# Mutating an antibody Fv against a Photobacterium DUF3010 protein

The target was a DUF3010 family protein from Photobacterium, or possibly one domain of it. Its site combined a short strand and adjoining loop with a second loop and nearby helical residues. All structures and outcomes here are a model's predictions, presumably reasonable, rather than measurements.

Target sequence: MKIFAVELKGNEAFLCLLSLNQGMFSIPDCRSQKLVLNNAFDNEQMRHFQKTFQKLVEDYQVEKVVIKTRETRGKQAGSAESFKMETAIQLIQDLDVAFISNADIKQKLKHNPLSIDFRGTGLRQFQENAFVAGYAFLSK

Starting Fv: VH: QVQLQESGPGLVKPSETLSLTCSVSGASFNFYLLIWIRQPAGKGLEWIGRFLVNGRPFYNPSLRSRVTMSVDTSKNQFSLKLTSVTAADTAVYYCARVRMPPKGEEMESYWGQGTLVTVSS VL: DIQMTQSPATLSASVGDRVSITCRASQSISNYLAWYQQKPGKAPKLLIYKASKLQSGVPSRFSGSGSGSEFTLTISSLQPDDFAIYYCQQYYGREFTFGQGTKVEIK

In silico complex, binder last:
Amino acid sequence: MKIFAVELKGNEAFLCLLSLNQGMFSIPDCRSQKLVLNNAFDNEQMRHFQKTFQKLVEDYQVEKVVIKTRETRGKQAGSAESFKMETAIQLIQDLDVAFISNADIKQKLKHNPLSIDFRGTGLRQFQENAFVAGYAFLSK
Amino acid sequence: QVQLQESGPGLVKPSETLSLTCSVSGASFNFYLLIWIRQPAGKGLEWIGRFLVNGRPFYNPSLRSRVTMSVDTSKNQFSLKLTSVTAADTAVYYCARVRMPPKGEEMESYWGQGTLVTVSS
Amino acid sequence: DIQMTQSPATLSASVGDRVSITCRASQSISNYLAWYQQKPGKAPKLLIYKASKLQSGVPSRFSGSGSGSEFTLTISSLQPDDFAIYYCQQYYGREFTFGQGTKVEIK
């Protein structure tokens, strides 16, 4: 299964392409490590974000998008832009979108500890949370 | 306990293809370094190739044009092919499985016993 | 390409001697260096990882030091079981590069 793991933070979507085939994980090359929503009050910017994301899903033959959840209220609540980006992704026709919480990630990592130093992944540091979410989602 | 075992023909004719398989028992392949190494008689260790985290192999530049590596996760095996062999390819061939652990954990480095491959008419 | 240069090529010593082997990398590899011991007819055995961390089951007379591009393996009091070939090996980059080896033999 090939997934796009996503962390939505501020006006940025951090991306990690990750696959699990017959018990073996891999991190396929991906041309984009993040997308930026420059102006959420501009309809063309919102459409551009959605089309760009959809193009990545199509070009990399992504089977499922996995979004790391965030709080909707309180001091640690996600930005307004993060929920707009989430909605834009959810509304892409025929796209399978799943969600994973911090609690679920923690539980999955307890039973499936990572066996790799993050530096060994070759990912950018800002992709780490997306990577861990995708790994946890694909883990038993 | 993790064990690795190399298998394949011990004798290969010049210009033919050397083929080896490494069988891994007691462990999975998830994010481990899967490596082929060789050692000609009386010489040092030379890495041949390894898998990158993107699932693709990365080869020693001096051998790259002749080397192919593959993985069969259903059989817990990874394989080596070296084409157009000469007497210079006579060596003991090792497979290895290495873990680069997160902070505070111990490195794992498991090697097969090695198999001698002789290139001779 | 990260090249590893190891010295000396051969080291003659007596039981009880303190011996040191050096390894230099062609570029900085931080502390991503391992030391291996190899005896005749056997696969290499990991002694040291992360330049200075002793693998479980390895005697405390073995130690590693260094970072960046220069590293040292030290045996504080050489024992009969320590006569072998020693290799440094970097795992910083994509390559899995070994030094040329140092044979430690009885004087």

Binder residues are marked HC (heavy chain) or LC (light chain), and unmarked residues are the target's. Numbering is sequential along each chain. Initially, HC CDR-H1 and CDR-H2 met the stretch from Phe25 to Asp29, CDR-H3 lay along Ser115 to Asp117, and LC Tyr32 touched Arg119. Each design was made from the running best.

## HC p.Asn30Gln and HC p.Arg99Leu

The predicted outcome of HC p.Asn30Gln with HC p.Arg99Leu was a loss in target engagement. HC Asn30, in CDR-H1, had packed against Phe25 and hydrogen-bonded to its backbone and to Ser115. HC Arg99, in CDR-H3, had rested on Ser115. The variant could not be placed reliably. A longer amide may have overshot the Phe25 backbone, but neither mutation was tested alone.

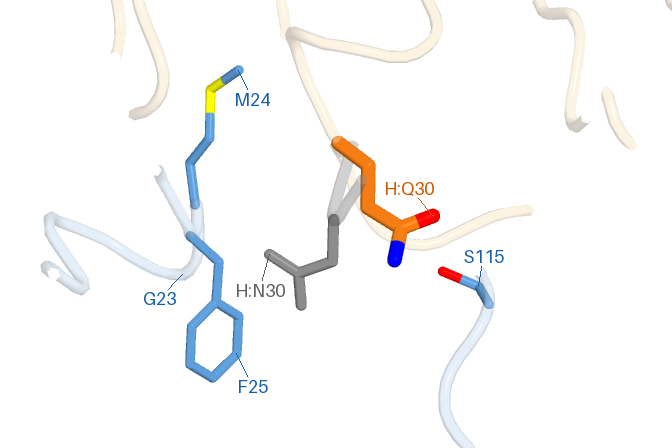
HC p.Asn30Gln laid onto the earlier pose near Gly23, Met24, Phe25 and Ser115, with the old side chain gray, the new one orange and target residues blue. Dashes in these pictures mark polar contacts in a single prediction; the discussion ignores those that don't recur across predictions.

## HC p.Arg56Pro and HC p.Arg99Phe

The pair HC p.Arg56Pro and HC p.Arg99Phe was predicted to outperform the running best, and both were kept. In CDR-H2, HC Pro56 replaced a salt bridge to Asp29 with packing, while HC Phe99 only grazed Ser115.

The pose shifted. HC Leu33 and HC Arg50 reached Gly120, and HC Asn54 packed on Ser26. HC Asn30 lost its Phe25 packing and Ser115 bond, and HC Phe31 left Ile27. The new seating apparently outweighed the salt bridge, though neither mutation could be credited separately.

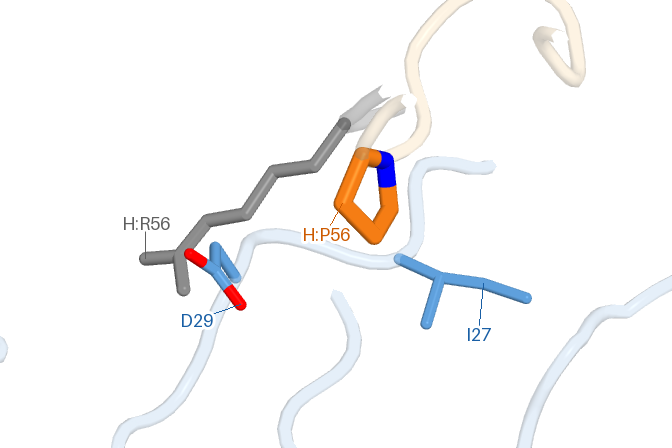
HC p.Arg56Pro near Ile27 and Asp29, with the old binder laid onto the new pose.

## HC p.Pro56Val and LC p.Tyr92Trp

Relative to the running best, HC p.Pro56Val with LC p.Tyr92Trp gave a much poorer predicted binder. HC Pro56 had lain against Asp29, and LC Tyr92, in CDR-L3, had packed on and hydrogen-bonded to Arg119. No dependable pose emerged. Valine lacks proline's backbone constraint and tryptophan lacks tyrosine's hydroxyl, so either could have been responsible.

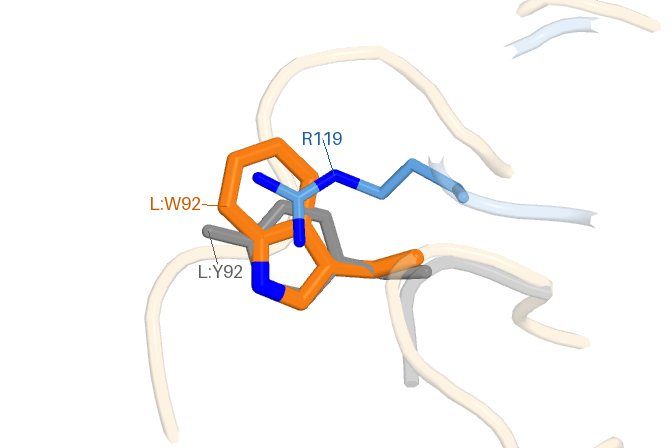
LC p.Tyr92Trp beside Arg119, with the variant laid onto the earlier pose.

## HC p.Lys103Arg

After HC p.Lys103Arg, the binder was expected to hold the target far more loosely than the running best did. HC Lys103, in CDR-H3, had made no stable contact, yet this charge-preserving exchange left the pose uncertain. The contacts did not explain the result.

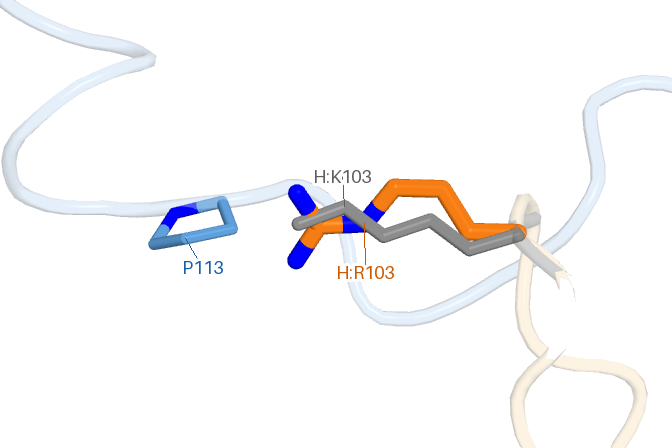
HC p.Lys103Arg near Pro113.

## HC p.Gly55Ser

The computed outcome of HC p.Gly55Ser was an improvement, and it was carried forward. This CDR-H2 position only brushed Ile27 before and after, while HC Phe31 gained packing on Ser115. Serine is less flexible than glycine and may have steadied the loop.

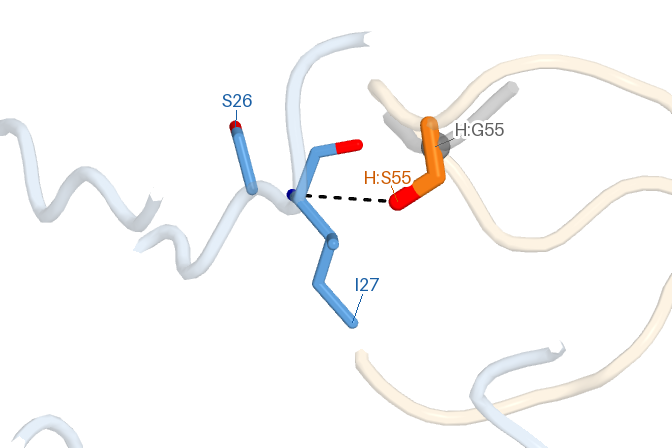
HC p.Gly55Ser near Ser26 and Ile27.

## HC p.Phe31Trp

The design carrying HC p.Phe31Trp surpassed the running best in prediction and replaced it. Both aromatic side chains packed from CDR-H1 against Phe25, Ser115 and Ile116. With the partners unchanged, the larger indole presumably covered this mostly hydrophobic patch more fully.

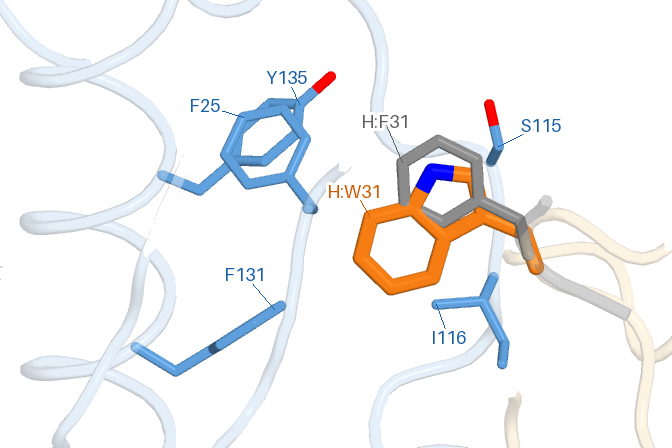
HC p.Phe31Trp among Phe25, Ser115, Ile116, Phe131 and Tyr135.

## HC p.Met100Leu and HC p.Glu105Leu

Against the running best, HC p.Met100Leu with HC p.Glu105Leu made a far weaker predicted binder. In CDR-H3, HC Met100 had formed a backbone-to-backbone hydrogen bond with Asp117 and packed on Asp117, Arg119 and Gly120. Leucine kept the bond but packed only on Arg119, and LC Tyr32 lost its bond and packing with Asp117.

A branched side chain may have fitted less well than slender methionine. HC position 105 had no persistent contact in either form, but removing its charge could also have mattered.

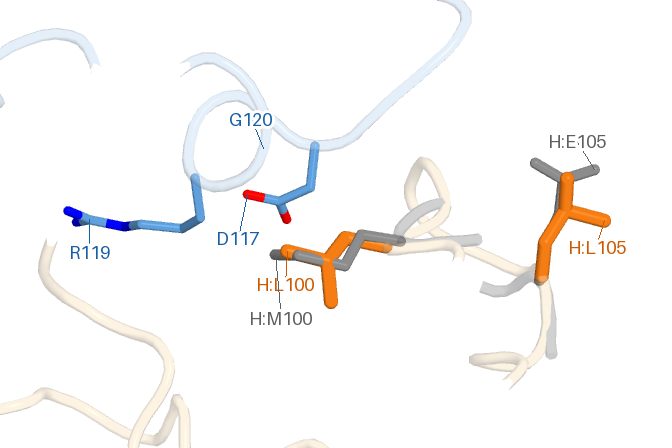
HC p.Met100Leu and HC p.Glu105Leu, shown with Asp117, Arg119 and Gly120.

## LC p.Tyr92Lys

After LC p.Tyr92Lys, the modelled grip on the target was much looser than that of the running best. LC Tyr92 had held Arg119 through packing and both backbone and side-chain hydrogen bonds, whereas lysine scarcely reached it. LC Tyr32 also lost Asp117, and HC Asn30 lost Met24. Trading a polar aromatic ring for a positive charge probably made a poor neighbor for the arginine.

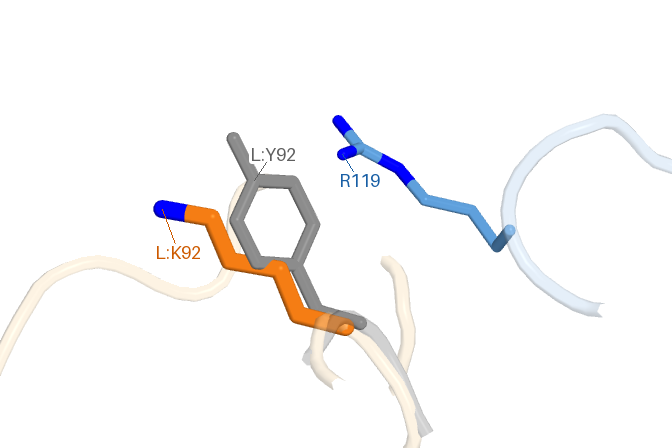
LC p.Tyr92Lys beside Arg119.

## HC p.Arg50Tyr and HC p.Leu52Met

The predicted outcome of HC p.Arg50Tyr with HC p.Leu52Met was a large loss. In CDR-H2, HC Arg50 had hydrogen-bonded to the Gly120 backbone, and HC Leu52 had packed on Ile116. The variant had no trustworthy placement. Tyrosine may have lacked arginine's flexible reach, or methionine may have fitted Ile116 poorly.

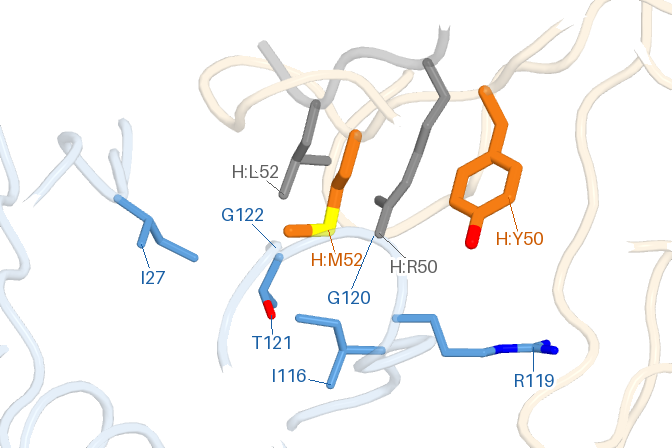
HC p.Leu52Met and HC p.Arg50Tyr with Ile27, Ile116, Arg119, Gly120, Thr121 and Gly122.

## HC p.Pro102Ala

The design with HC p.Pro102Ala roughly matched the running best in prediction and was not adopted. Alanine retained this CDR-H3 position's packing on Ser115 and Ile116 and added a backbone bond to Ser115, plausibly through the amide hydrogen that proline lacks. HC Phe99 gained packing on Ser115, but HC Trp31 lost it, and HC Asn54 lost its backbone bond to Ile27. Gains and losses seemed to cancel.

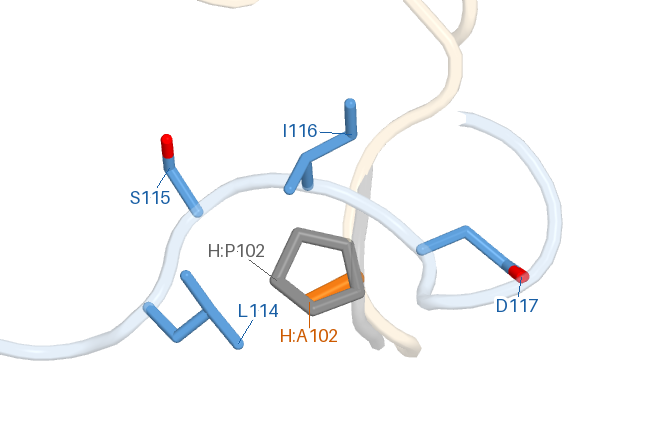
HC p.Pro102Ala beside Leu114, Ser115, Ile116 and Asp117.

## HC p.Asn54Gly and HC p.Phe99Tyr

Relative to the running best, HC p.Asn54Gly with HC p.Phe99Tyr made a better predicted binder, and both were retained. HC Gly54 gave up packing on Ser26 but preserved the backbone bond to Ile27. HC Tyr99, like phenylalanine, only skimmed Ser115. HC Asn30 gained a bond to the Phe25 backbone, while LC Arg94 lost packing on Gly122. Glycine may have eased CDR-H2 against the strand, although its effect was not isolated.

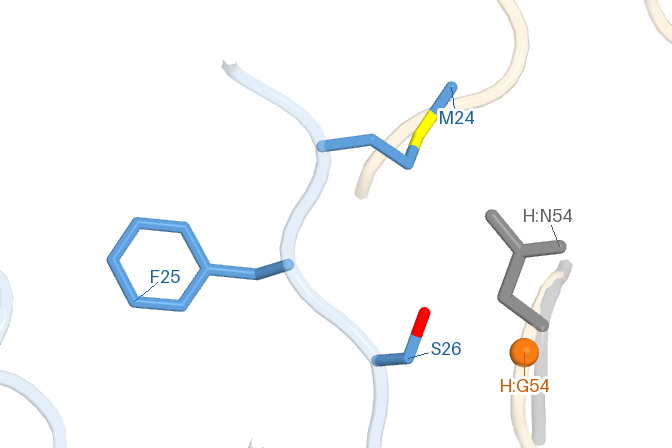
HC p.Asn54Gly near Met24, Phe25 and Ser26.

## HC p.Met100Arg

After HC p.Met100Arg, the binder was predicted to hold on more loosely than the running best. Arginine kept methionine's backbone bond and packing partners and added a salt bridge to Asp117. However, LC Lys50 lost its own salt bridge to Asp117, and HC Leu33 left Gly120. The new charge seemingly displaced an existing partner, and it also lay near the positive Arg119.

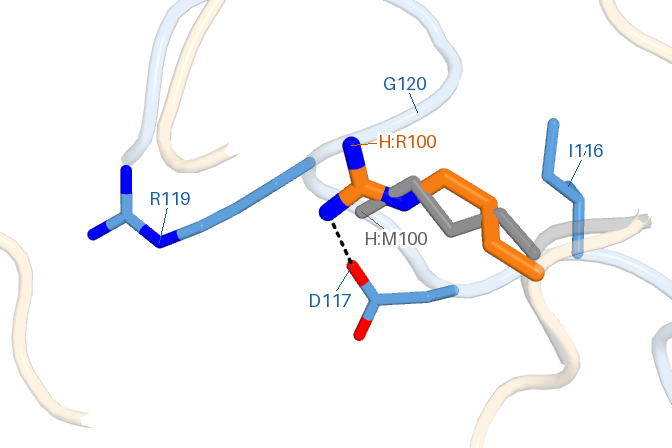
HC p.Met100Arg with Ile116, Asp117, Arg119 and Gly120.

## HC p.Asn30Phe and HC p.Met100Tyr

The computed outcome of HC p.Asn30Phe with HC p.Met100Tyr was a steep decline. HC Asn30 had packed on Met24 and bonded to the Phe25 backbone, and HC Met100 had lain across Asp117, Arg119 and Gly120. The new pose was unresolved. Phenylalanine cannot supply a side-chain hydrogen bond, and tyrosine may have been too bulky, but their effects were inseparable.

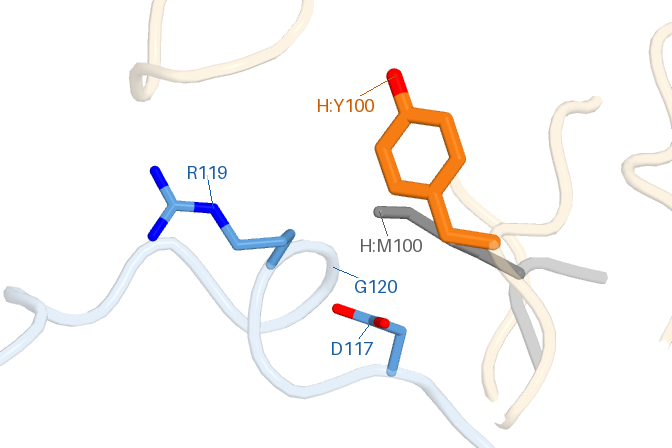
HC p.Met100Tyr beside Asp117, Arg119 and Gly120.

## HC p.Gly54Arg and LC p.Arg94Lys

The combination of HC p.Gly54Arg and LC p.Arg94Lys fell far below the running best in prediction. HC Arg54 packed on Met24 and Ser26 but lost the backbone bond to Ile27. In CDR-L3, LC Lys94 merely packed on Gly122, whose backbone the arginine had hydrogen-bonded. The packing apparently did not compensate for the lost bonds, and either mutation could have dominated.

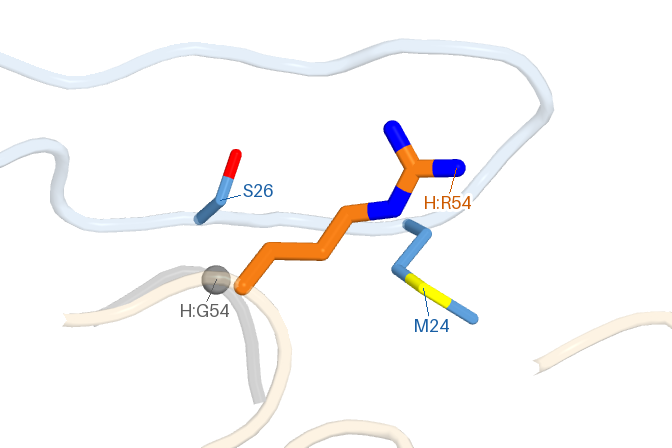
HC p.Gly54Arg near Met24 and Ser26.

## The resulting Fv and what the target favored

The best design carried HC p.Phe31Trp, p.Asn54Gly, p.Gly55Ser, p.Arg56Pro and p.Arg99Tyr, with the LC unchanged. It was predicted to bind far better than the start, with a confidently modelled interface.

Final Fv: VH: QVQLQESGPGLVKPSETLSLTCSVSGASFNWYLLIWIRQPAGKGLEWIGRFLVGSPPFYNPSLRSRVTMSVDTSKNQFSLKLTSVTAADTAVYYCARVYMPPKGEEMESYWGQGTLVTVSS VL: DIQMTQSPATLSASVGDRVSITCRASQSISNYLAWYQQKPGKAPKLLIYKASKLQSGVPSRFSGSGSGSEFTLTISSLQPDDFAIYYCQQYYGREFTFGQGTKVEIK

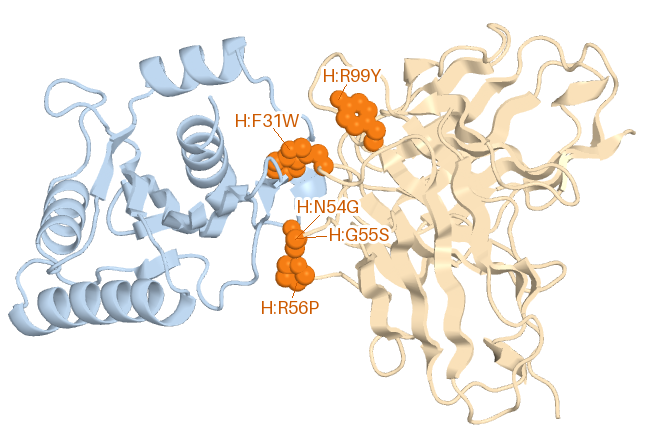
The whole final complex, with the target pale blue, the binder pale orange and side chains differing from the start as orange spheres.

The predictions favored a large aromatic residue at HC 31, where tryptophan finally contacted Phe25, Ser115, Ile116, Phe131 and Tyr135, with HC Leu52 also on Ile116. Along the strand and its loop, they favored compact residues: HC Asn30 bonding to the Phe25 backbone, HC Gly54 and HC Ser55 to that of Ile27, and HC Pro56 resting on Asp29.

Around Asp117 and Arg119, they favored flexible, uncharged HC Met100, the salt bridge from LC Lys50, and hydrogen-bonding rings at LC Tyr32 and LC Tyr92. HC Arg50 and LC Arg94 reached the backbones of Gly120 and Gly122. HC 102 accepted proline or alanine, and an aromatic residue at HC 99 accompanied predicted gains despite little contact.

The predictions argued against lysine at LC 92 and arginine at HC 100 or HC 103. Less certainly, since these mutations came in pairs, they disfavored larger residues at HC 30, arginine at HC 54, branched or aromatic residues at HC 100, and replacing the arginines that bonded to the target's backbone.